Client: A tyrosine on one of the target's helices stands out at this site, with several binder side chains gathered around it. The target is a DUF5752 family protein from Heimdallarchaeum, possibly just one domain of it.

Its sequence is: MTVNITEKEKIPLLSKPINPPFTFRDPENPSKIYGSALSLKELADILRYIPFFSIEYHTHRIDEDMTISSDLALWLKYVLNLDDLAKEVETIAQTYKGLELKEKLISLINSKLFEGG

The starting design, a 66-residue minibinder, is: MSARERRAEILADPAVQEVLAKIKDAEARGENLNPVSYAREKYGLSPDSIFVLLAEVEKLERERRQ

Backbone model:
């Protein structure tokens, strides 16, 4: 079932592939890590425990040309190959901040897992 | 070093620029190249470099849509 989403590549549970995990860092101390996820399921499992300001930092990152980027959306799109979900995350990030952002993202990601079931 | 300065250093890396060029060529041919797999397997790029690369790839996609 979950294998269908990753048909191009199987993701073995016992020896997870070396993908860049998504790591939630502190905006003022980047060496402080609040959690990491290698999959959508792992992201959903930990997201409620990540401080809202870390989530906000990783969804509103300012690039060198002053463009705002969402690291989380990039991870979803290019690492997990979840393009539609990544676009929804970008829309939420442009609309919400703080705790509302966190709750909207939790709700979104959980709903996507139920759809994939 | 600031996050912006680190990003600029990563973008200056010829390996990162070569991966970007390869991705641009593949998109022009209509091919679906996975930039993460390519960057990791062919060039051994670190996670930090991969995310900087992905932000640039996304910019290229936005530019093509315009």
């Amino acid at each position: 079932m979950t294998v269908n989403i990753t048909e191009k590549e199987k993701i073995p549970l016992l020896s997870k592939p070396i993908n860049p995990p998504f790591t939630f860092r502190d905006p003022e101390n980047p060496s402080k890590i609040y959690g990491s996820a290698l999959s959508l399921k792992e992201l959903a499992d930990i997201l409620r425990y990540i401080p809202f300001f870390s989530i906000e930092y990783h969804t509103h990152r300012i690039d060198e040309d002053m463009t705002i980027s969402s690291d989380l959306a990039l991870w979803l799109k290019y690492v997990l190959n979840l393009d539609d979900l990544a676009k929804e995350v970008e829309t939420i990030a442009q609309t919400y901040k703080g705790l509302e952002l966190k709750e909207k993202l939790i709700s979104l990601i959980n709903s996507k897992l139920f759809e994939g079931g | 070093m600031s996050a912006r300065e680190r990003r600029a250093e990563i973008l200056a890396d010829p390996a990162v620029q070569e991966v970007l060029a390869k991705i641009k060529d593949a998109e022009a041919r209509g091919e679906n190249l996975n930039p993460v797999s390519y960057a990791r397997e062919k060039y051994g790029l670190s996670p930090d470099s991969i995310f900087v690369l992905l932000a640039e790839v996304e910019k290229l996609e936005r530019e093509r849509r315009q």

Consultant: That is the target's Tyr78, part of a nonpolar patch with Pro20, Phe22, Leu74 and Trp75, bordered by charged residues. The structures here are predictions, and every binding outcome is deduced from them without any measurement. Each mutant is compared with the incumbent, the best design so far.

Client: What does E58V do to the binder's fourth helix?

Consultant: Predicted binding is reduced. Glu58 lies against the target's Leu74, forms a salt bridge with Lys77 and hydrogen-bonds to Tyr78. Valine can make neither polar interaction, which probably outweighs relieving the repulsion from the target's Glu90. The mutant has no reliable pose.

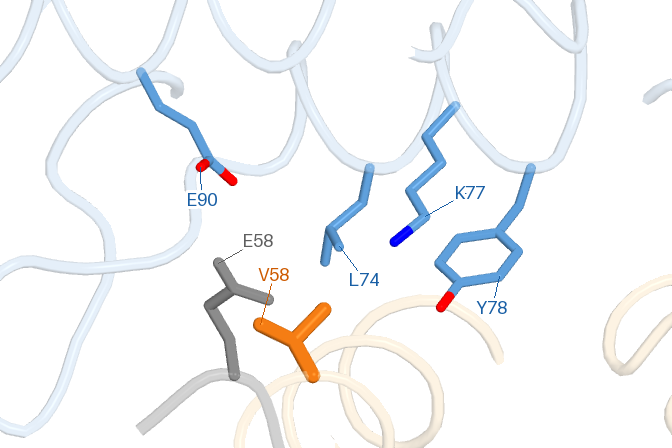
E58V beside target Leu74, Lys77, Tyr78 and Glu90, with the old side chain gray, the new one orange and target residues blue. Throughout, dashed lines are the polar contacts of just the one model drawn; the text counts only contacts that most of the models share.

Client: And F51Y, in the same helix?

Consultant: Predicted binding is essentially unchanged. Tyrosine touches the target's Phe22 and Trp75 as phenylalanine does, although the binder shifts and its Arg7 settles against the target's Asp63. The hydroxyl seems tolerated without adding anything.

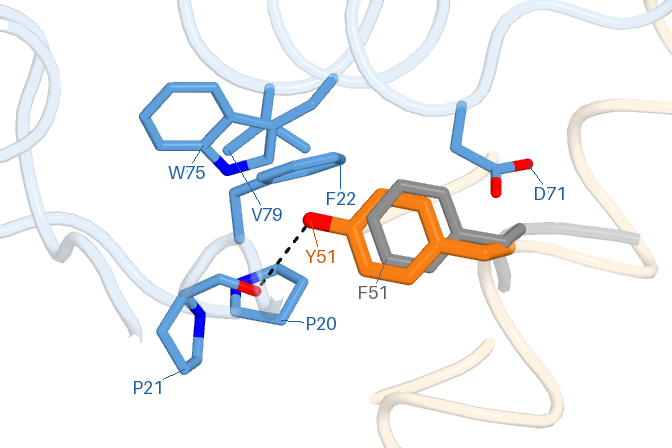
F51Y among target Pro20, Phe22, Asp71 and Trp75.

Client: How about N34L, in a loop?

Consultant: This mutant is predicted to bind more weakly. Asn34 only grazes the target's Tyr78, and the leucine version cannot be placed with confidence. So slight a contact explains little, though asparagine may help shape the loop leading into the third helix.

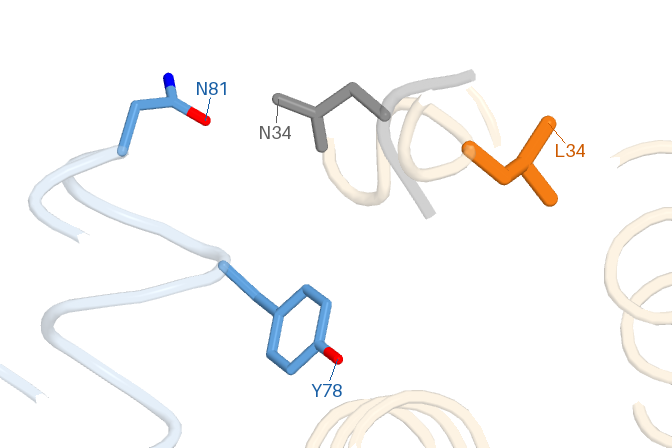
N34L near target Tyr78 and Asn81, with the mutant laid onto the earlier pose.

Client: What about R4M, in the first helix?

Consultant: It leaves predicted binding about level. Arg4 rests against the target's Glu64, while methionine finds no lasting partner, so that contact appears dispensable.

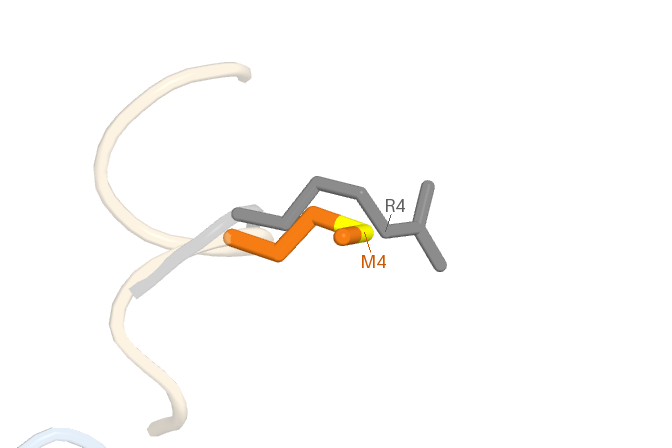
R4M, with the old binder laid onto the new pose and no target residue near enough to draw.

Client: What comes of Y43F, in the third helix?

Consultant: Predicted binding stays much the same. Tyr43 has no consistent contact with the target, so its hydroxyl has no evident interface role. The mutant's pose is uncertain, however, which limits what can be read into it.

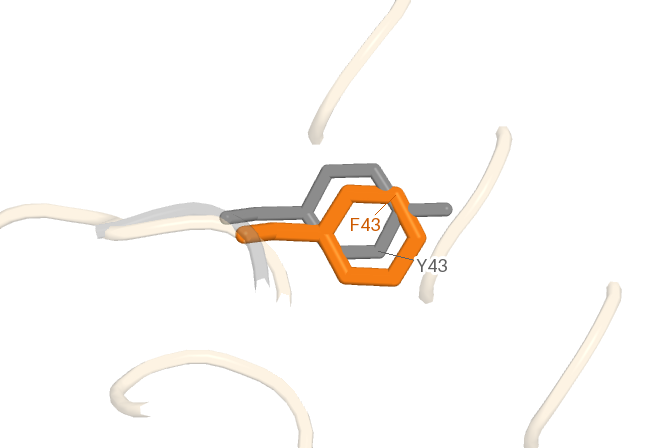
Y43F laid onto the earlier pose, with no target residue near enough to draw.

Client: Suppose the fourth helix takes L54F?

Consultant: There is no real change in predicted binding. Phenylalanine keeps leucine's contacts with the target's Leu74 and Tyr78 and also reaches Val79. Elsewhere, binder Asn34 hydrogen-bonds to the Tyr78 backbone, while binder Arg6 meets Pro30 but approaches the like-charged Arg25. Gains and costs may cancel.

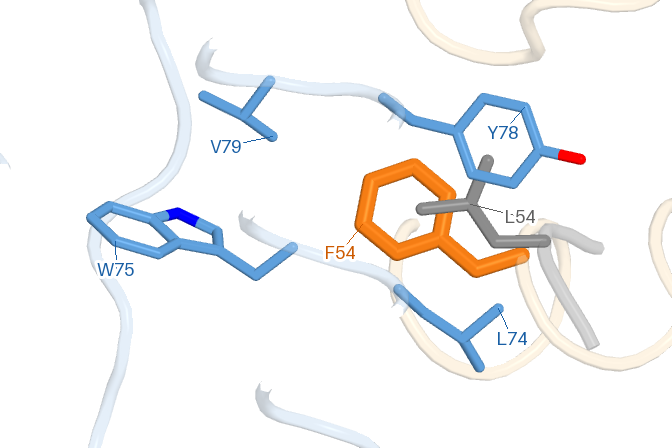
L54F with target Leu74, Trp75, Tyr78 and Val79.

Client: What happens with F51A?

Consultant: The alanine mutant is predicted to bind more weakly, and it lacks a dependable pose. A methyl group cannot fill the space that the ring occupies against the target's Phe22 and Trp75, so lost nonpolar packing is the likely cause.

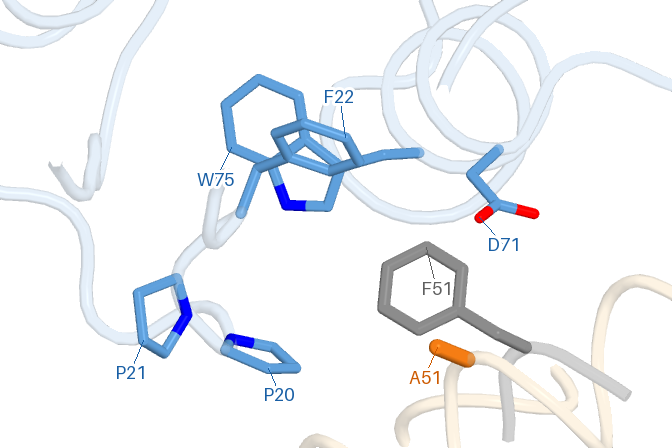
F51A facing target Pro20, Phe22 and Trp75.

Client: And R7Q, in the first helix?

Consultant: Predicted binding holds steady. Arg7 forms a salt bridge with the target's Asp63 but sits near the target's positive Arg61. Neutral glutamine hydrogen-bonds to both, and binder Ala3 gains contacts with Pro27 and Tyr57. Giving up an attraction along with a repulsion looks like an even trade.

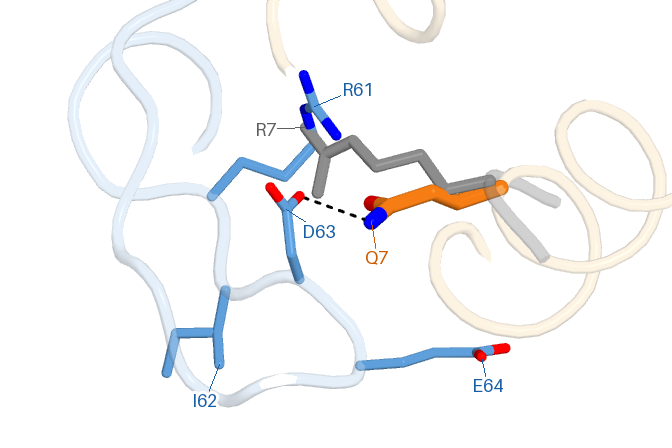
R7Q near target Arg61 and Asp63, with the old binder laid onto the new pose.

Client: How does E61R, late in the fourth helix, fare?

Consultant: It is predicted to bind more tightly and becomes the incumbent. Binder Glu61 has a salt bridge with the target's Lys77 and a hydrogen bond to Tyr78, whereas arginine only brushes Tyr78, and binder Val57 loses its hold on that ring. These losses don't explain the gain. Possibly the binder benefits from having less negative charge clustered around its Glu58.

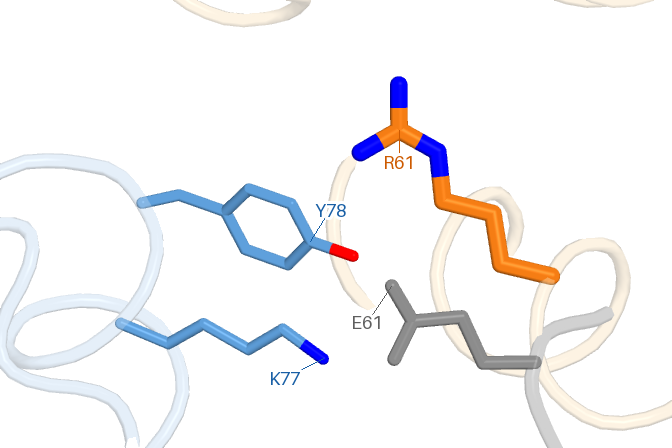
E61R beside target Lys77 and Tyr78.

Client: With E61R carried forward, what does E41P do?

Consultant: Predicted binding is reduced, with no trustworthy pose. Glu41 makes no regular contact with the target, but it lies in the third helix. Proline lacks the backbone hydrogen that a helix needs, so it probably distorts the segment carrying the binder's Val36 and Arg40.

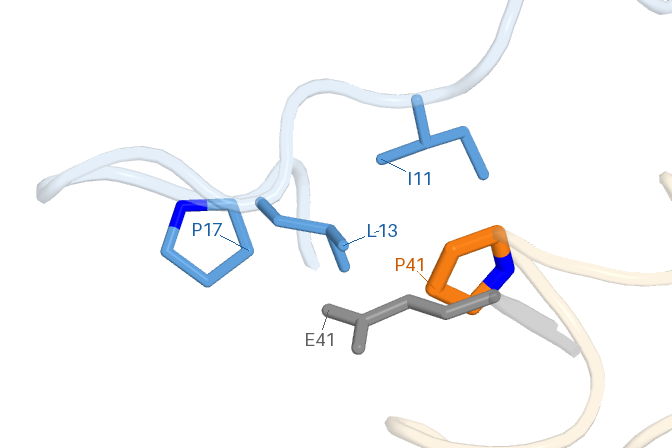
E41P with target Ile11, Leu13 and Pro17.

Client: What about E58K?

Consultant: That mutant is predicted to bind far more weakly, and its placement is unresolved. Glu58 touches the target's Leu74, pairs with Lys77 and hydrogen-bonds to Tyr78. Lysine would turn the attraction to Lys77 into repulsion. Together with the valine result, this suggests that the carboxylate matters.

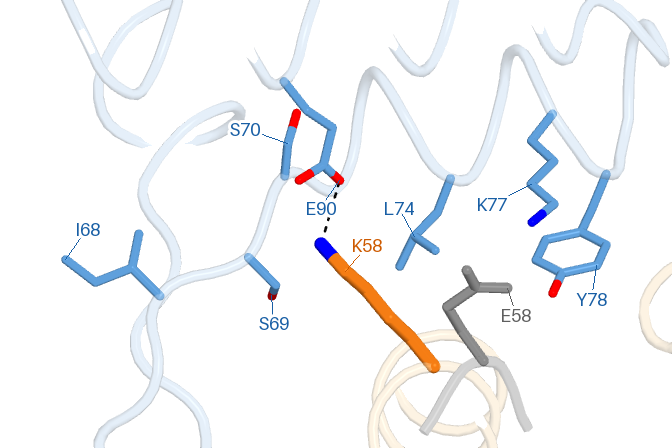
E58K with target Leu74, Lys77, Tyr78 and Glu90.

Client: And V57T, next door?

Consultant: Predicted binding drops, and no clear pose emerges. Val57 only skims the target's Tyr78, so contacts say little here. Threonine has a similar shape but is polar, which may suit the edge of this patch, or the binder's own packing, less well.

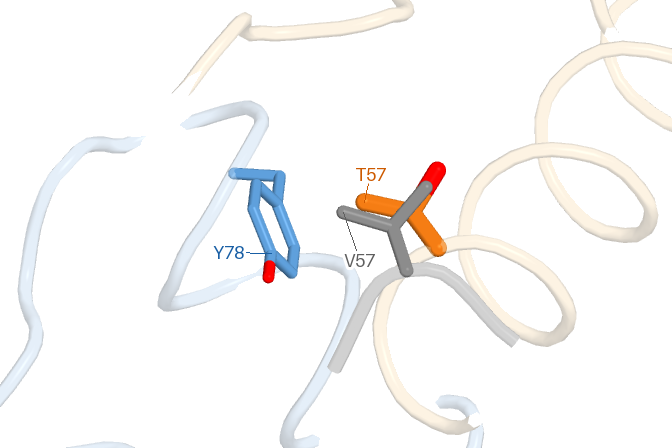
V57T beside target Tyr78.

Client: What does K59L give?

Consultant: It is predicted to bind more weakly, without a settled pose. Binder Lys59 forms a salt bridge with the target's Asp65 and leans on Thr67. Leucine offers no charge to that acidic loop, a plausible reason for the loss.

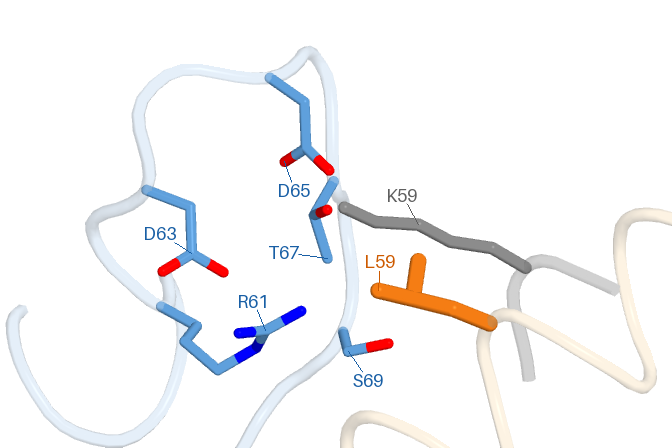
K59L near target Asp63, Asp65 and Thr67.

Client: How about A3D, at the start of the first helix?

Consultant: Predicted binding is greatly improved, making this the incumbent. Ala3 simply touches the target's Tyr57. Aspartate hydrogen-bonds to that tyrosine, nestles against Pro27 and Pro30, and makes a backbone-to-backbone hydrogen bond with Pro27. Binder Arg7 also gains a salt bridge with the target's Asp71. The edit seems to anchor this end of the helix, where a negative charge also suits the helix dipole.

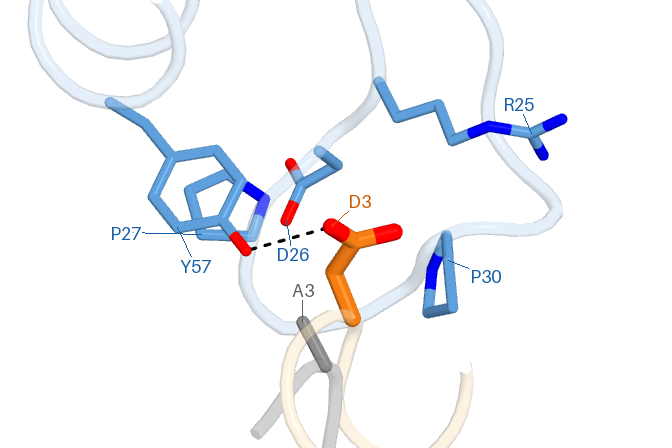
A3D with target Pro27, Pro30 and Tyr57.

Client: What does L54F do now that E61R and A3D are both present?

Consultant: Here it is predicted to bind far more weakly. Leu54 touches the target's Tyr78, while phenylalanine adds Leu74 and Val79, and binder Val36 also reaches Val79. The added contacts don't account for the decline. Since the same edit is neutral in the starting design, this arrangement may have less room for a bulky ring.

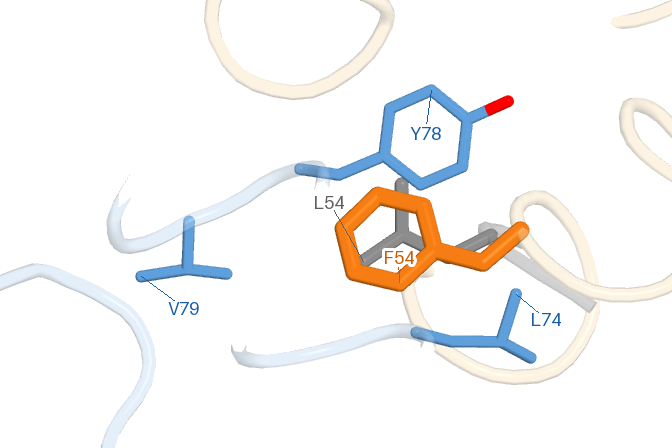
L54F against target Leu74, Tyr78 and Val79.

Client: And P47F, at the start of the fourth helix?

Consultant: Predicted binding is reduced. Both side chains meet the target's Pro20 and Pro21, but with phenylalanine the binder moves. Its Asp3 leaves Pro27 and Pro30 and pairs with the target's Arg61, while its Arg4 reaches Ile62 and the Glu64 backbone. Those new contacts apparently don't make up for the disturbed anchor.

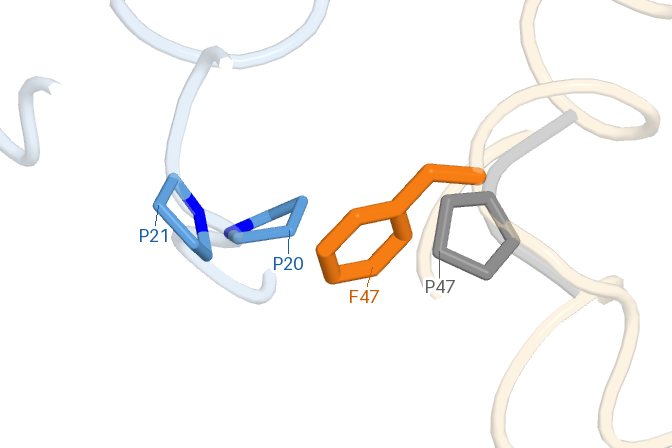
P47F at target Pro20 and Pro21, with the old binder laid onto the new pose.

Client: What is the result for V57F?

Consultant: The mutant is predicted to bind more weakly. Val57 has no persistent target contact in this incumbent, whereas phenylalanine reaches Tyr78, and binder Val36 meets Val79. However, the binder's Arg61 now lies near the target's Lys77, and that repulsion may offset the extra packing.

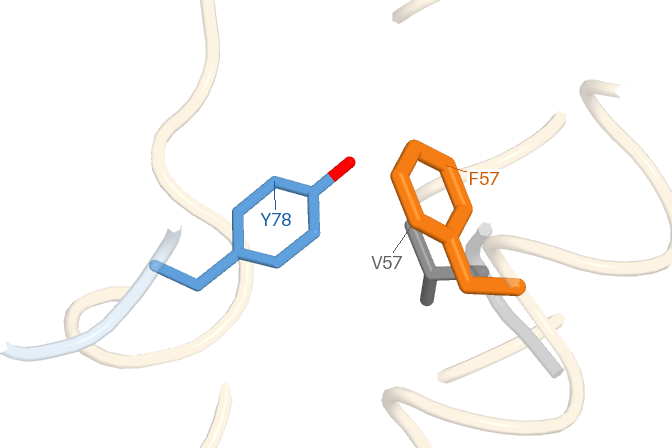
V57F next to target Tyr78.

Client: What about R7P?

Consultant: Predicted binding is sharply reduced. Proline still touches the target's Arg61 but loses arginine's salt bridge with Asp71. The pose shifts, binder Arg4 moves against Tyr57, and binder Asp3 loses its hydrogen bonds to Pro27 and Tyr57. Since glutamine is tolerated here in the starting design, helix disruption may matter more than the missing charge.

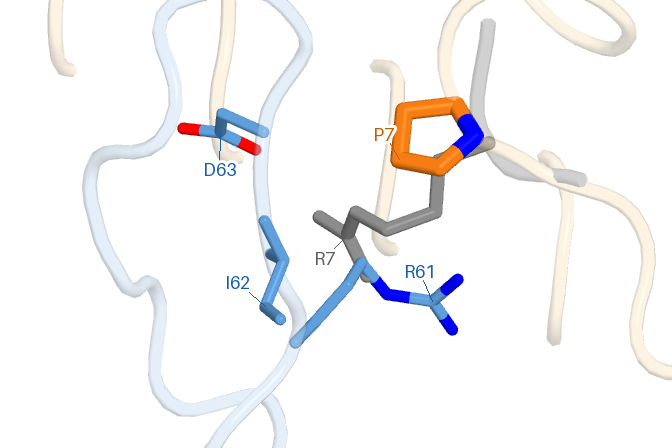
R7P near target Arg61, Ile62 and Asp63, with the old binder laid onto the new pose.

Client: And F51M?

Consultant: It is predicted to bind much more tightly and takes over as incumbent. Phe51 contacts the target's Phe22, Asp71 and Trp75. Methionine keeps both aromatic partners, draws away from Asp71 and adds Pro20. A flexible nonpolar chain probably fits this hollow better than a rigid ring, while supplying the bulk that alanine lacks.

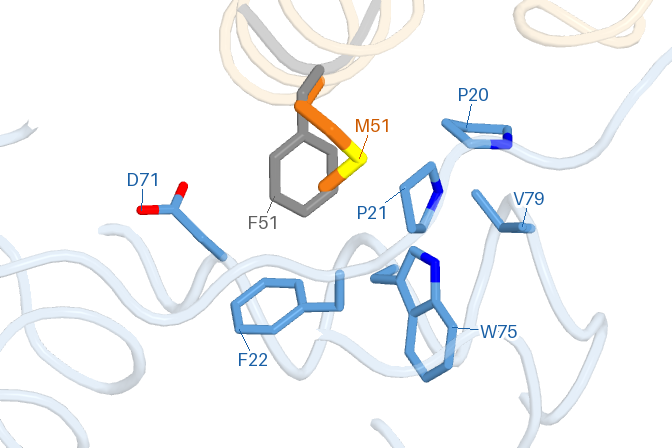
F51M among target Pro20, Phe22, Asp71 and Trp75.

Client: Which design comes out best overall?

Consultant: The one combining E61R, A3D and F51M. It is predicted to bind far more tightly than the start, with a confidently modelled interface.

Its sequence is: MSDRERRAEILADPAVQEVLAKIKDAEARGENLNPVSYAREKYGLSPDSIMVLLAEVEKLRRERRQ

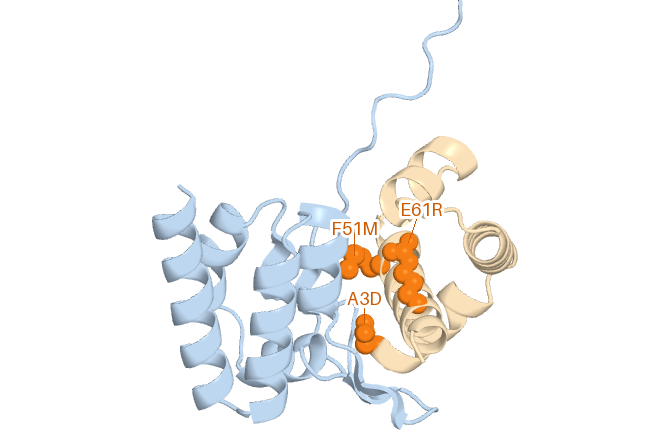
The whole final complex, with the target pale blue, the binder pale orange and side chains that differ from the start as orange spheres.

Client: So what does this target want from a binder?

Consultant: The predictions favor a nonpolar center held between polar anchors. Binder position 51 does best with methionine against the target's Pro20, Phe22 and Trp75, with compact Pro47 nearby on Pro20 and Pro21. The target's Tyr78 is surrounded by the binder's Pro35, Val36, Leu54 and Glu58, and in the final model it also hydrogen-bonds to binder Arg61, which is favored over glutamate.

For the anchors, they favor aspartate at binder position 3 for the target's Tyr57 and Pro27, glutamate at 58 for Lys77 and Tyr78, and lysine at 59 for Asp63 and Asp65. Binder Arg7 pairs with the target's Asp71, though glutamine serves equally in the starting design. Asn34 and Val57 are worth keeping despite their scant contact.

The changes to avoid are proline at binder helix positions 7 and 41, shrinking 51 to alanine, removing the charge at 58 or 59, and above all reversing it at 58. Phenylalanine at 47, 54 or 57 is also disfavored in the design carrying Asp3, where touching as much of the target, or more, still gives weaker predicted binding.